# Walking a Small Binder Across the Surface of a Fis Family Regulator

The target is a Fis family transcriptional regulator from Burkholderia sp. 8Y, and the sequence shown may be only one domain of it.

Target sequence: MLLPLPIETASKMSLAIHIALAACRREGSGTAYQFNELLRVLYMTLFLQENGFGALPLELYARAEKNLNGCLSRGKQGDHWFIDAETAAVLEQVLRLHDEQLRRITNRDLTAARERLEGFIKSARVSPLPDEVRLAVLEVQANSRPS

Starting binder, a 64-residue minibinder: GREERKQRAKVFLREVVRGNGDKMSDFSEEDVDRLVRSQPKFMAAQFGVTKEDLHEVMMELHAE

The two are predicted to dock like this:
Amino acid sequence: MLLPLPIETASKMSLAIHIALAACRREGSGTAYQFNELLRVLYMTLFLQENGFGALPLELYARAEKNLNGCLSRGKQGDHWFIDAETAAVLEQVLRLHDEQLRRITNRDLTAARERLEGFIKSARVSPLPDEVRLAVLEVQANSRPS
Amino acid sequence: GREERKQRAKVFLREVVRGNGDKMSDFSEEDVDRLVRSQPKFMAAQFGVTKEDLHEVMMELHAE
């Protein structure tokens, strides 16, 4: 667990998530599985950052989360699984950091972050992000432009 | 040699794309360019291919 990730594993993880983003940018192409993988990677990137790998602002994570949850809701209602250009740009910043993490972390780092993710998924919490950050992002978007 | 390394990278890339339920030919050239830019360090480390080799392989997959 103190060894670096095998390069084949890191390469596959990176390629798979970039493909998922590209697929979800084409209307009618993305799947629920790919959307959920993007959300999982968002949270994994956050957890690894909290362990010392990266320094993206928490606001960026909260914006990505909100936008992905919006896409998820539409997909569950029978609409296409689609990510707009603004959301894609935010996710590309996250994925750039994620790729750096995959090249730097050990198996121990990855396992610890996966255990945090699993604990969150089993909990009653709706987000691993601080409530004040999430609410600030929601308030800004609600005040910026009516839908 | 170089062609053997490129072929191994191509097989790997095709299999990962297929495993996600996709085909490289379904993506726009812009999306393929983004994929190429994300992968050079990984592909160099794993297969010993250059960025130019990776671009050729990705475009071959895109054309399938």

Nothing here was measured in a laboratory: the structures are computed models, and each effect was called from a structure prediction model's own score for the interface.

## F42H

The first variant replaced phenylalanine with histidine at position 42, in the binder's second helix. Predicted binding was weaker, so the working design, meaning the best one so far, kept F42. In that design, F42 packed against the target's A10, S11, S14, D99, L102 and R103, a broad set of neighbors for one side chain. With H42, the model no longer settled on a trustworthy placement, so there are no new contacts to compare. A likely reason is that histidine is smaller and more polar than phenylalanine, and so a poorer filler for the same space.

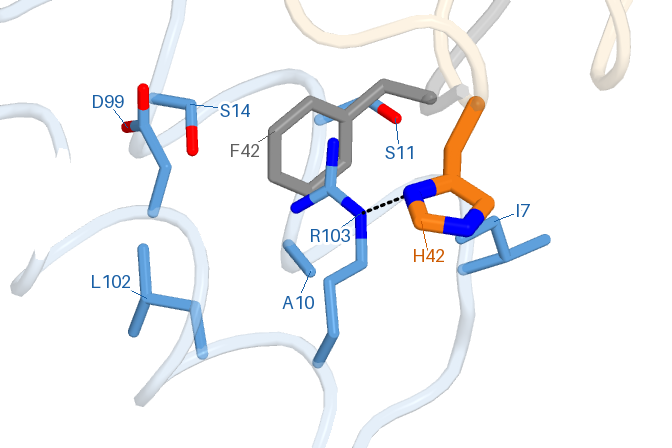
Close-up of F42H, with the old side chain in gray, the new one in orange and the target's I7, A10, S11, S14, D99, L102 and R103 in blue. Throughout, dashed lines are the polar contacts of just the one model drawn; the text goes by what most predictions agree on, which may be fewer bonds.

## S38A

The next substitution, also in helix 2, turned serine 38 into alanine. The calculation saw essentially no difference, and S38 stayed in the working design. Before the change, S38 packed against the target's H18; afterwards, A38 did the same. Elsewhere, the binder's N20 gained a hydrogen bond to the backbone of the target's A16, and F42 also touched I7, yet neither moved the result. Serine and alanine are both small, which probably explains why the swap mattered so little.

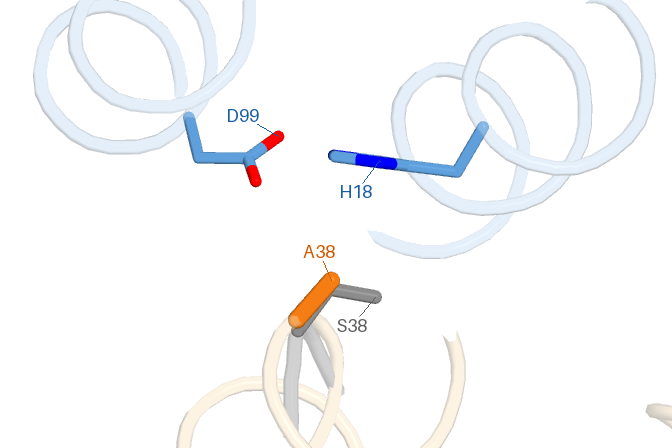
Close-up of S38A, with the target's H18 and D99.

## F12I

This variant put isoleucine in place of phenylalanine at position 12, in the binder's first helix. It came out far behind in the prediction, and F12 was retained. F12 had rested against the target's S11 and K12. The model could not place I12 with any confidence, so what replaced those contacts is unknown. Both residues are nonpolar, so the loss of the aromatic ring is the more likely culprit.

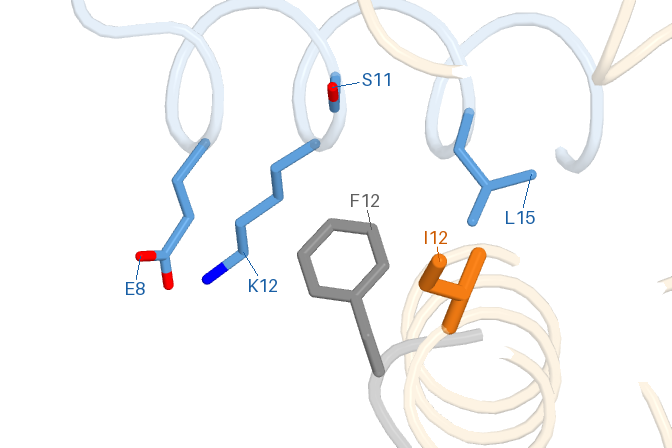
Close-up of F12I, the variant laid onto the earlier design's pose, with the target's E8, S11, K12 and L15.

## K41W and F42D

Two neighbors in helix 2 changed together: lysine 41 became tryptophan and phenylalanine 42 became aspartate. The pair was strongly disfavored by the calculation, and neither substitution was carried forward. K41 had packed against the target's R103 despite their like charges, while F42 held its wide patch from A10 to R103. Neither new residue received a dependable position. Aspartate is small and charged where a large nonpolar ring had been, which may have hurt, but the pair cannot show how much W41 contributed.

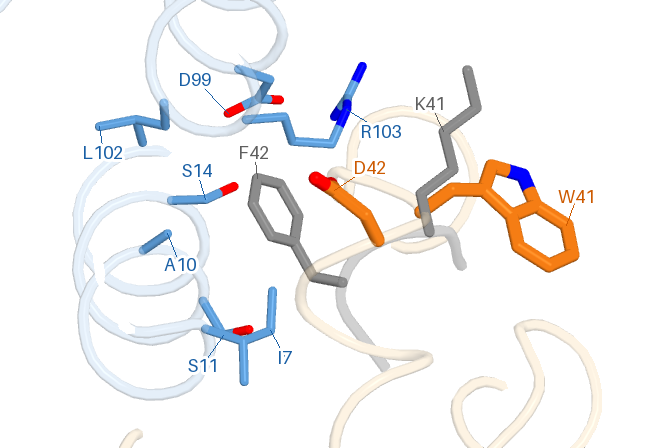
Close-up of F42D and K41W, the variant laid onto the earlier design's pose, with the target's I7, A10, S11, S14, D99, L102 and R103.

## L13K and Q46D

Here leucine 13 in helix 1 became lysine, and glutamine 46 in helix 2 became aspartate. Predicted binding was much weaker, so the working design again stood unchanged. L13 had packed against the target's L15. Q46 had packed against I7 and E8 and hydrogen-bonded to S11. The model gave no reliable view of K13 or D46. Both substitutions swapped an uncharged side chain for a charged one, and D46 would carry the same negative charge as nearby E8. That is a plausible cost, though the two effects cannot be separated.

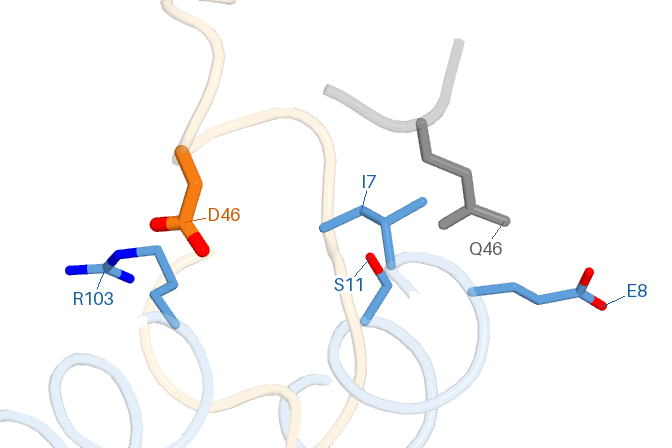
Close-up of Q46D, the variant laid onto the earlier design's pose, with the target's I7, E8, S11 and R103.

## N20L

Position 20, in helix 1, went from asparagine to leucine. The calculation disfavored this heavily, and N20 remained. N20 had packed against the target's A16, a small residue. No trustworthy contacts were predicted for L20. Leucine is nonpolar where asparagine is polar, and this spot may favor a polar side chain, but the missing pose leaves that as a guess.

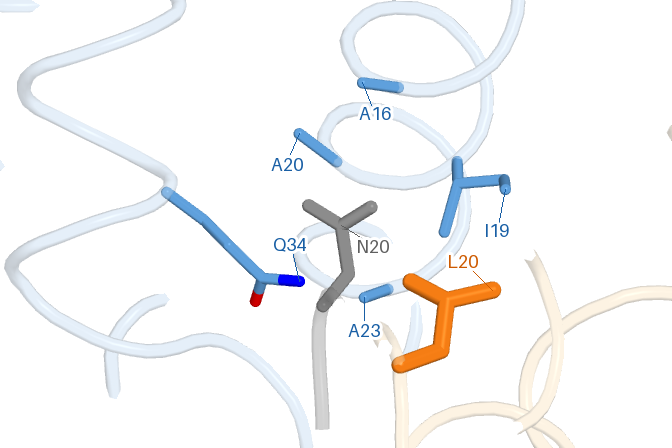
Close-up of N20L, the variant laid onto the earlier design's pose, with the target's A16, I19, A20, A23 and Q34.

## F27M and F42I

Two phenylalanines were replaced at once: F27, in the loop between the binder's first two helices, by methionine, and F42 by isoleucine. The double variant fell far behind in the prediction, and both phenylalanines stayed. F27 had packed against the target's I19, A22 and A23, and F42 against its usual patch around A10, S14 and L102. Neither replacement was placed with confidence. Both new side chains are nonpolar but lack a ring, so greasiness alone may not be enough. Which loss mattered more is unresolved.

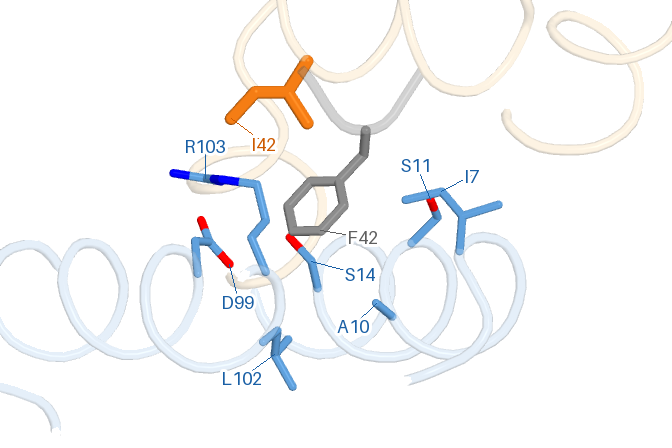
Close-up of F42I, the variant laid onto the earlier design's pose, with the target's I7, A10, S11, S14, D99, L102 and R103.

## F12Y and S38H

This variant combined tyrosine at position 12 with histidine at position 38. Predicted binding was again much weaker, and the working design kept F12 and S38. Those residues had touched the target's S11 and K12, and H18, respectively. The model offered no firm placement for either newcomer. Tyrosine keeps the ring of phenylalanine but adds a polar hydroxyl, while histidine is much bulkier than serine. Either could have been the problem, and the test does not say which.

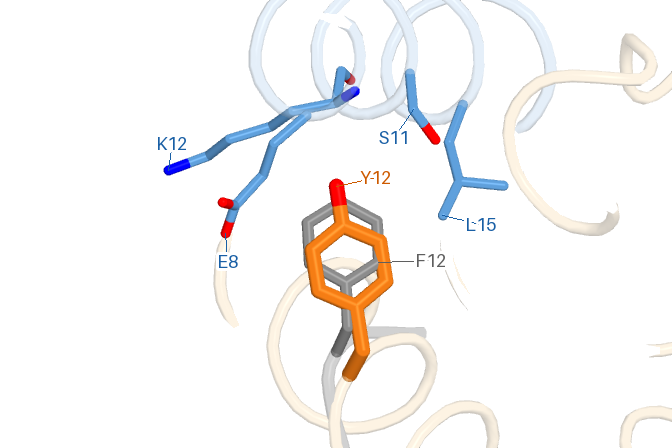
Close-up of F12Y, with the target's E8, S11, K12 and L15.

## L13G and Q39N

Leucine 13 became glycine, and glutamine 39, in helix 2, became asparagine. The result was far worse in the prediction, so neither substitution was kept. L13 had packed against the target's L15; Q39 had touched the same residue and hydrogen-bonded to S14. No confident contacts emerged for G13 or N39. Both replacements are smaller than the originals, so lost reach toward L15 is a reasonable suspicion, but it cannot be assigned to one position.

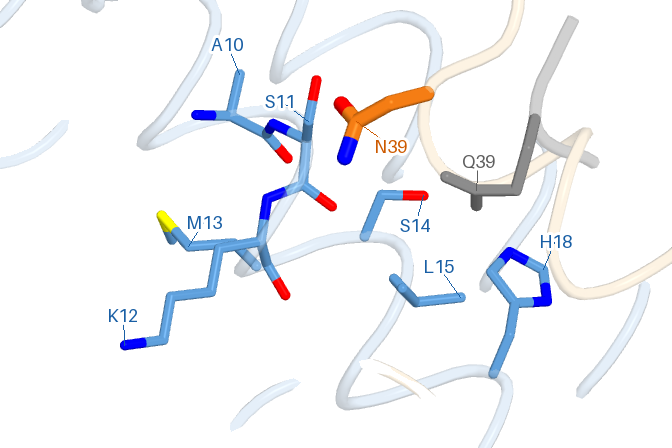
Close-up of Q39N, the variant laid onto the earlier design's pose, with the target's A10, S11, K12, M13, S14, L15 and H18.

## F42Y

Position 42 was then tested with tyrosine, on its own. Predicted binding was far stronger, and Y42 entered the working design. Y42 still packed against the target's A10, S11 and R103, and it added I7. It gave up S14 and L102, while its side chain formed a hydrogen bond to the backbone of D99. Other contacts moved in both directions: the binder's S38 gained a hydrogen bond to H18, but R34 lost a salt bridge with E92, and Q39 lost its contacts with S14 and L15. Tyrosine probably suited the site because it kept a large ring while adding a polar group that found a partner.

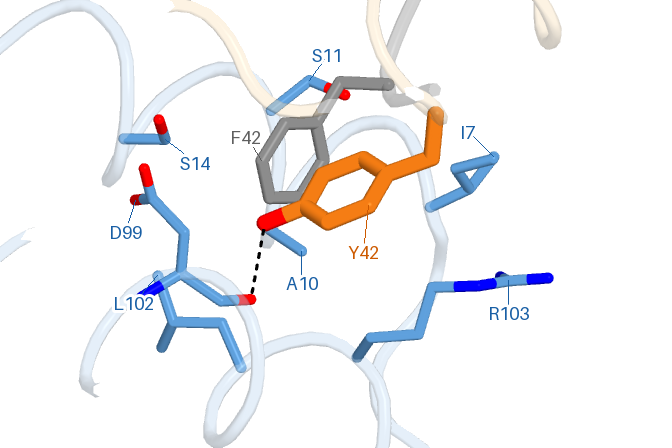
Close-up of F42Y, with the target's I7, A10, S11, S14, D99, L102 and R103.

## L35Y and M58K

On this new background, leucine 35 in helix 2 became tyrosine, and methionine 58 in helix 3 became lysine. The pair came out far behind, and the working design was left as it was. L35 had packed against the target's H18 and I19, whereas M58 had made no steady contact. With no dependable pose for the variant, the contacts do not explain the drop. Tyrosine's greater bulk and polarity at position 35 are a possible cause, but M58K cannot be excluded.

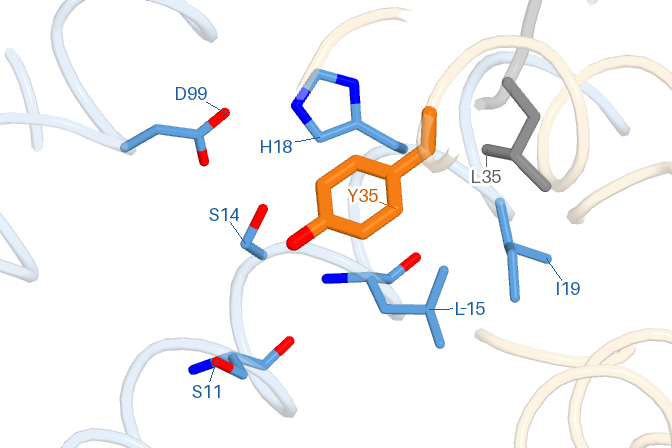
Close-up of L35Y, the variant laid onto the earlier design's pose, with the target's S11, S14, L15, H18, I19 and D99.

## D22H

In the loop after helix 1, aspartate 22 became histidine. The calculation favored the change, and H22 was carried forward. D22 had packed against the target's I19 and hydrogen-bonded to Q34. H22 kept the bond to Q34 but packed against A23 instead, while the binder's L35 lost its contact with I19. The gain may reflect the replacement of a small, negatively charged side chain by a larger ring beside nonpolar residues.

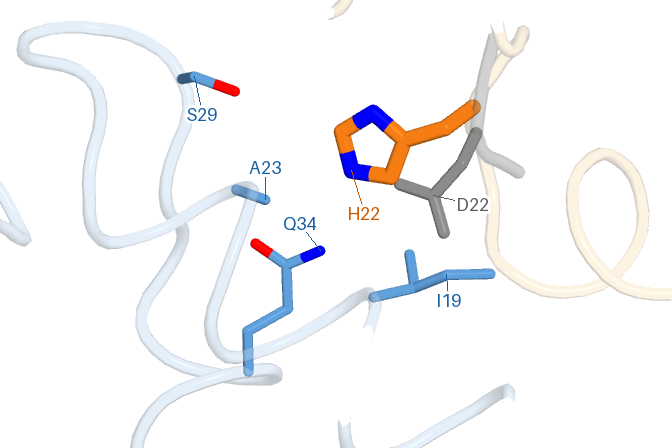
Close-up of D22H, with the target's I19, A23, S29 and Q34.

## P40A and Y42F

Proline 40 in helix 2 became alanine, and Y42 returned to phenylalanine. Together they came out ahead in the prediction, and both joined the working design. P40 had packed against the target's S14 and D99; A40 made no steady contact. F42 gave up the hydrogen bond to D99's backbone and the contact with I7, but regained S11, S14, D99 and L102 alongside A10 and R103. The binder's R34 also recovered its salt bridge with E92. The broader nonpolar packing of F42 may have helped, but the gain belongs to the pair: neither substitution was isolated on this background.

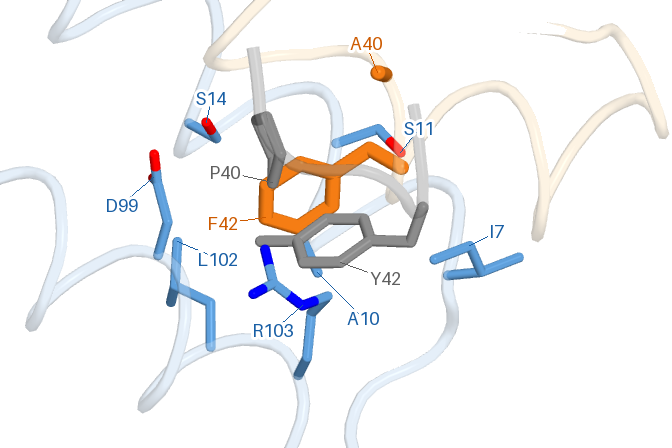
Close-up of Y42F and P40A, with the target's I7, A10, S11, S14, D99, L102 and R103.

## V16Q

Valine 16, in helix 1, was exchanged for glutamine. Predicted binding was practically unchanged, and V16 stayed. V16 had packed against the target's L15; Q16 kept that contact and added K12. The longer, polar side chain seems to have been tolerated here without paying for itself.

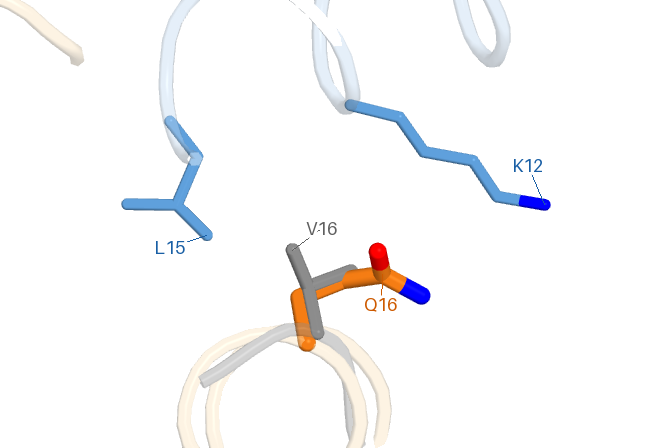
Close-up of V16Q, with the target's K12 and L15.

## H22F

Position 22 was revisited, this time with phenylalanine in place of histidine. The prediction barely distinguished the two, so H22 was retained. H22 had packed against the target's I19 and A23 and hydrogen-bonded to Q34. F22 packed against all three but lost the hydrogen bond. An uncharged ring may therefore be what counts at this position, more than the bond itself.

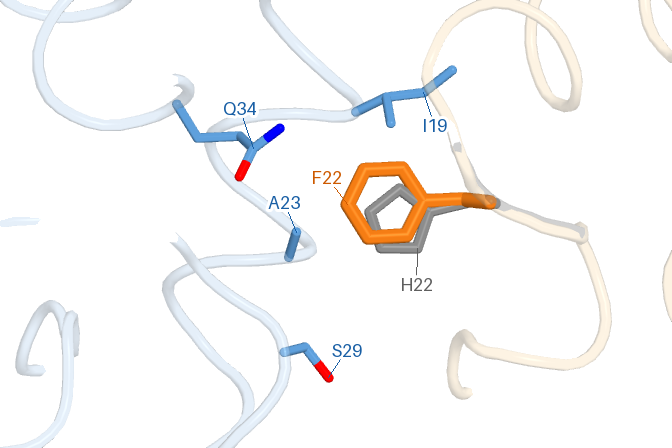
Close-up of H22F, with the target's I19, A23, S29 and Q34.

## Q39G

Glutamine 39 was replaced by glycine, with nothing else altered. Predicted binding was far weaker, and Q39 was kept. Q39 had hydrogen-bonded to the target's S14 and packed against L15. G39 made only faint contact with S14, L15 and H18. Contacts also shifted nearby: N20 and H22 lost I19, while L35 gained it. Glycine has no side chain to fill the gap, which likely accounts for much of the loss.

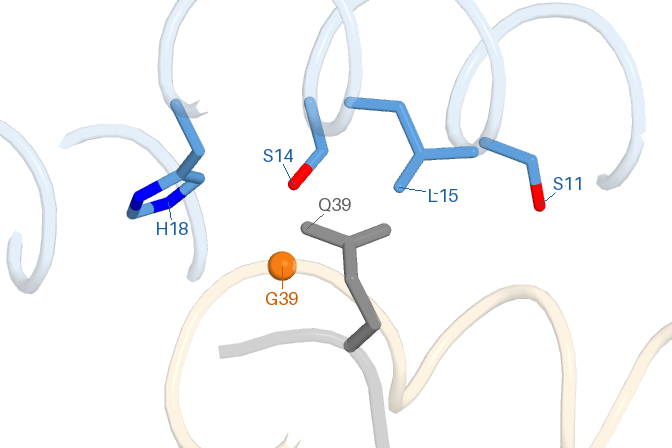
Close-up of Q39G, with the target's S11, S14, L15 and H18.

## F42A and Q46M

This variant paired alanine at position 42 with methionine at position 46. It was strongly disfavored by the calculation, and F42 and Q46 remained. A42 kept only slight contact with the target's I7 and S11, in place of F42's wide patch. M46 still packed against I7 and E8 but lost the hydrogen bond to S11. Alanine's small size probably left much of the surface uncovered, though M46 may have added to the damage.

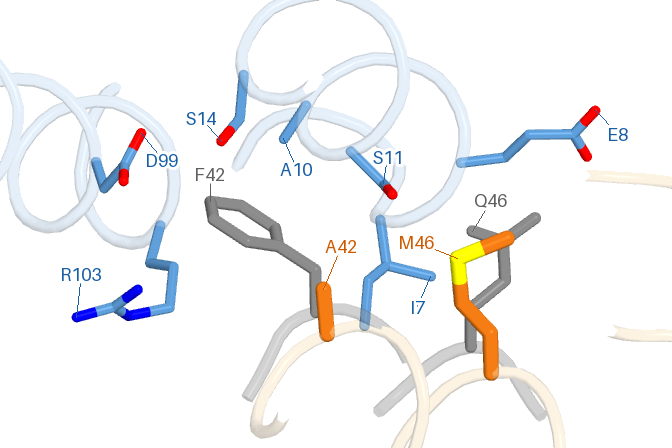
Close-up of F42A and Q46M, with the target's I7, E8, A10, S11, S14, D99 and R103.

## The final design

The overall best was the working design set by P40A and Y42F. It differs from the start at only two positions, H22 and A40, because position 42 returned to phenylalanine. Its predicted binding is far stronger than the starting design's, and the model places its interface with confidence.

Final binder: GREERKQRAKVFLREVVRGNGHKMSDFSEEDVDRLVRSQAKFMAAQFGVTKEDLHEVMMELHAE

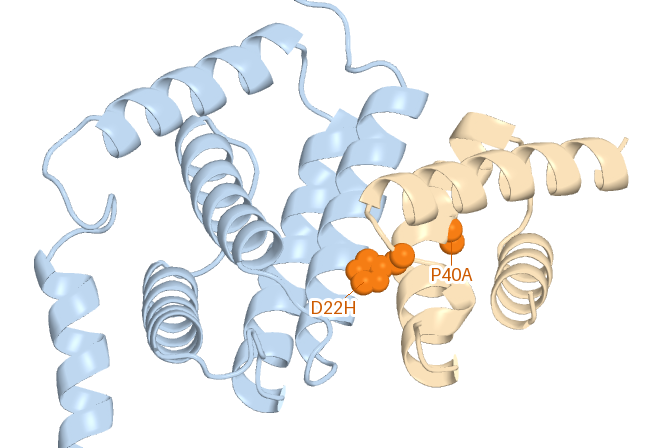
The whole final complex, with the target in pale blue, the binder in pale orange and the side chains that differ from the start as orange spheres.

## What this target wants from a binder

The predictions favor a large aromatic side chain at position 42, set among the target's A10, S11, S14, D99, L102 and R103. Tyrosine beat phenylalanine in the starting design, while phenylalanine returned successfully alongside P40A, so the choice between them appears to depend on context. Histidine was worse on its own; aspartate, isoleucine and alanine also did badly, though always with a second substitution.

At position 12, near S11 and K12, the predictions favor phenylalanine. Isoleucine failed alone, while tyrosine was tested only with S38H. Position 20, near A16 and I19, favors asparagine over leucine. Position 39 favors glutamine over glycine, yet its contacts with S14 and L15 were missing when Y42 did well, so those contacts are not the whole story.

At position 22, beside I19, A23 and Q34, a ring without negative charge is favored over aspartate. Positions 16 and 38 look more forgiving: valine and glutamine were equivalent at the first, serine and alanine at the second.

L13, F27, L35 and Q46 are sensible to keep, but they changed only in company, so their individual importance is unproven. The same doubt covers the benefit of P40A. On this evidence, the changes to avoid are shrinking or charging position 42, removing the ring at position 12, and emptying position 39.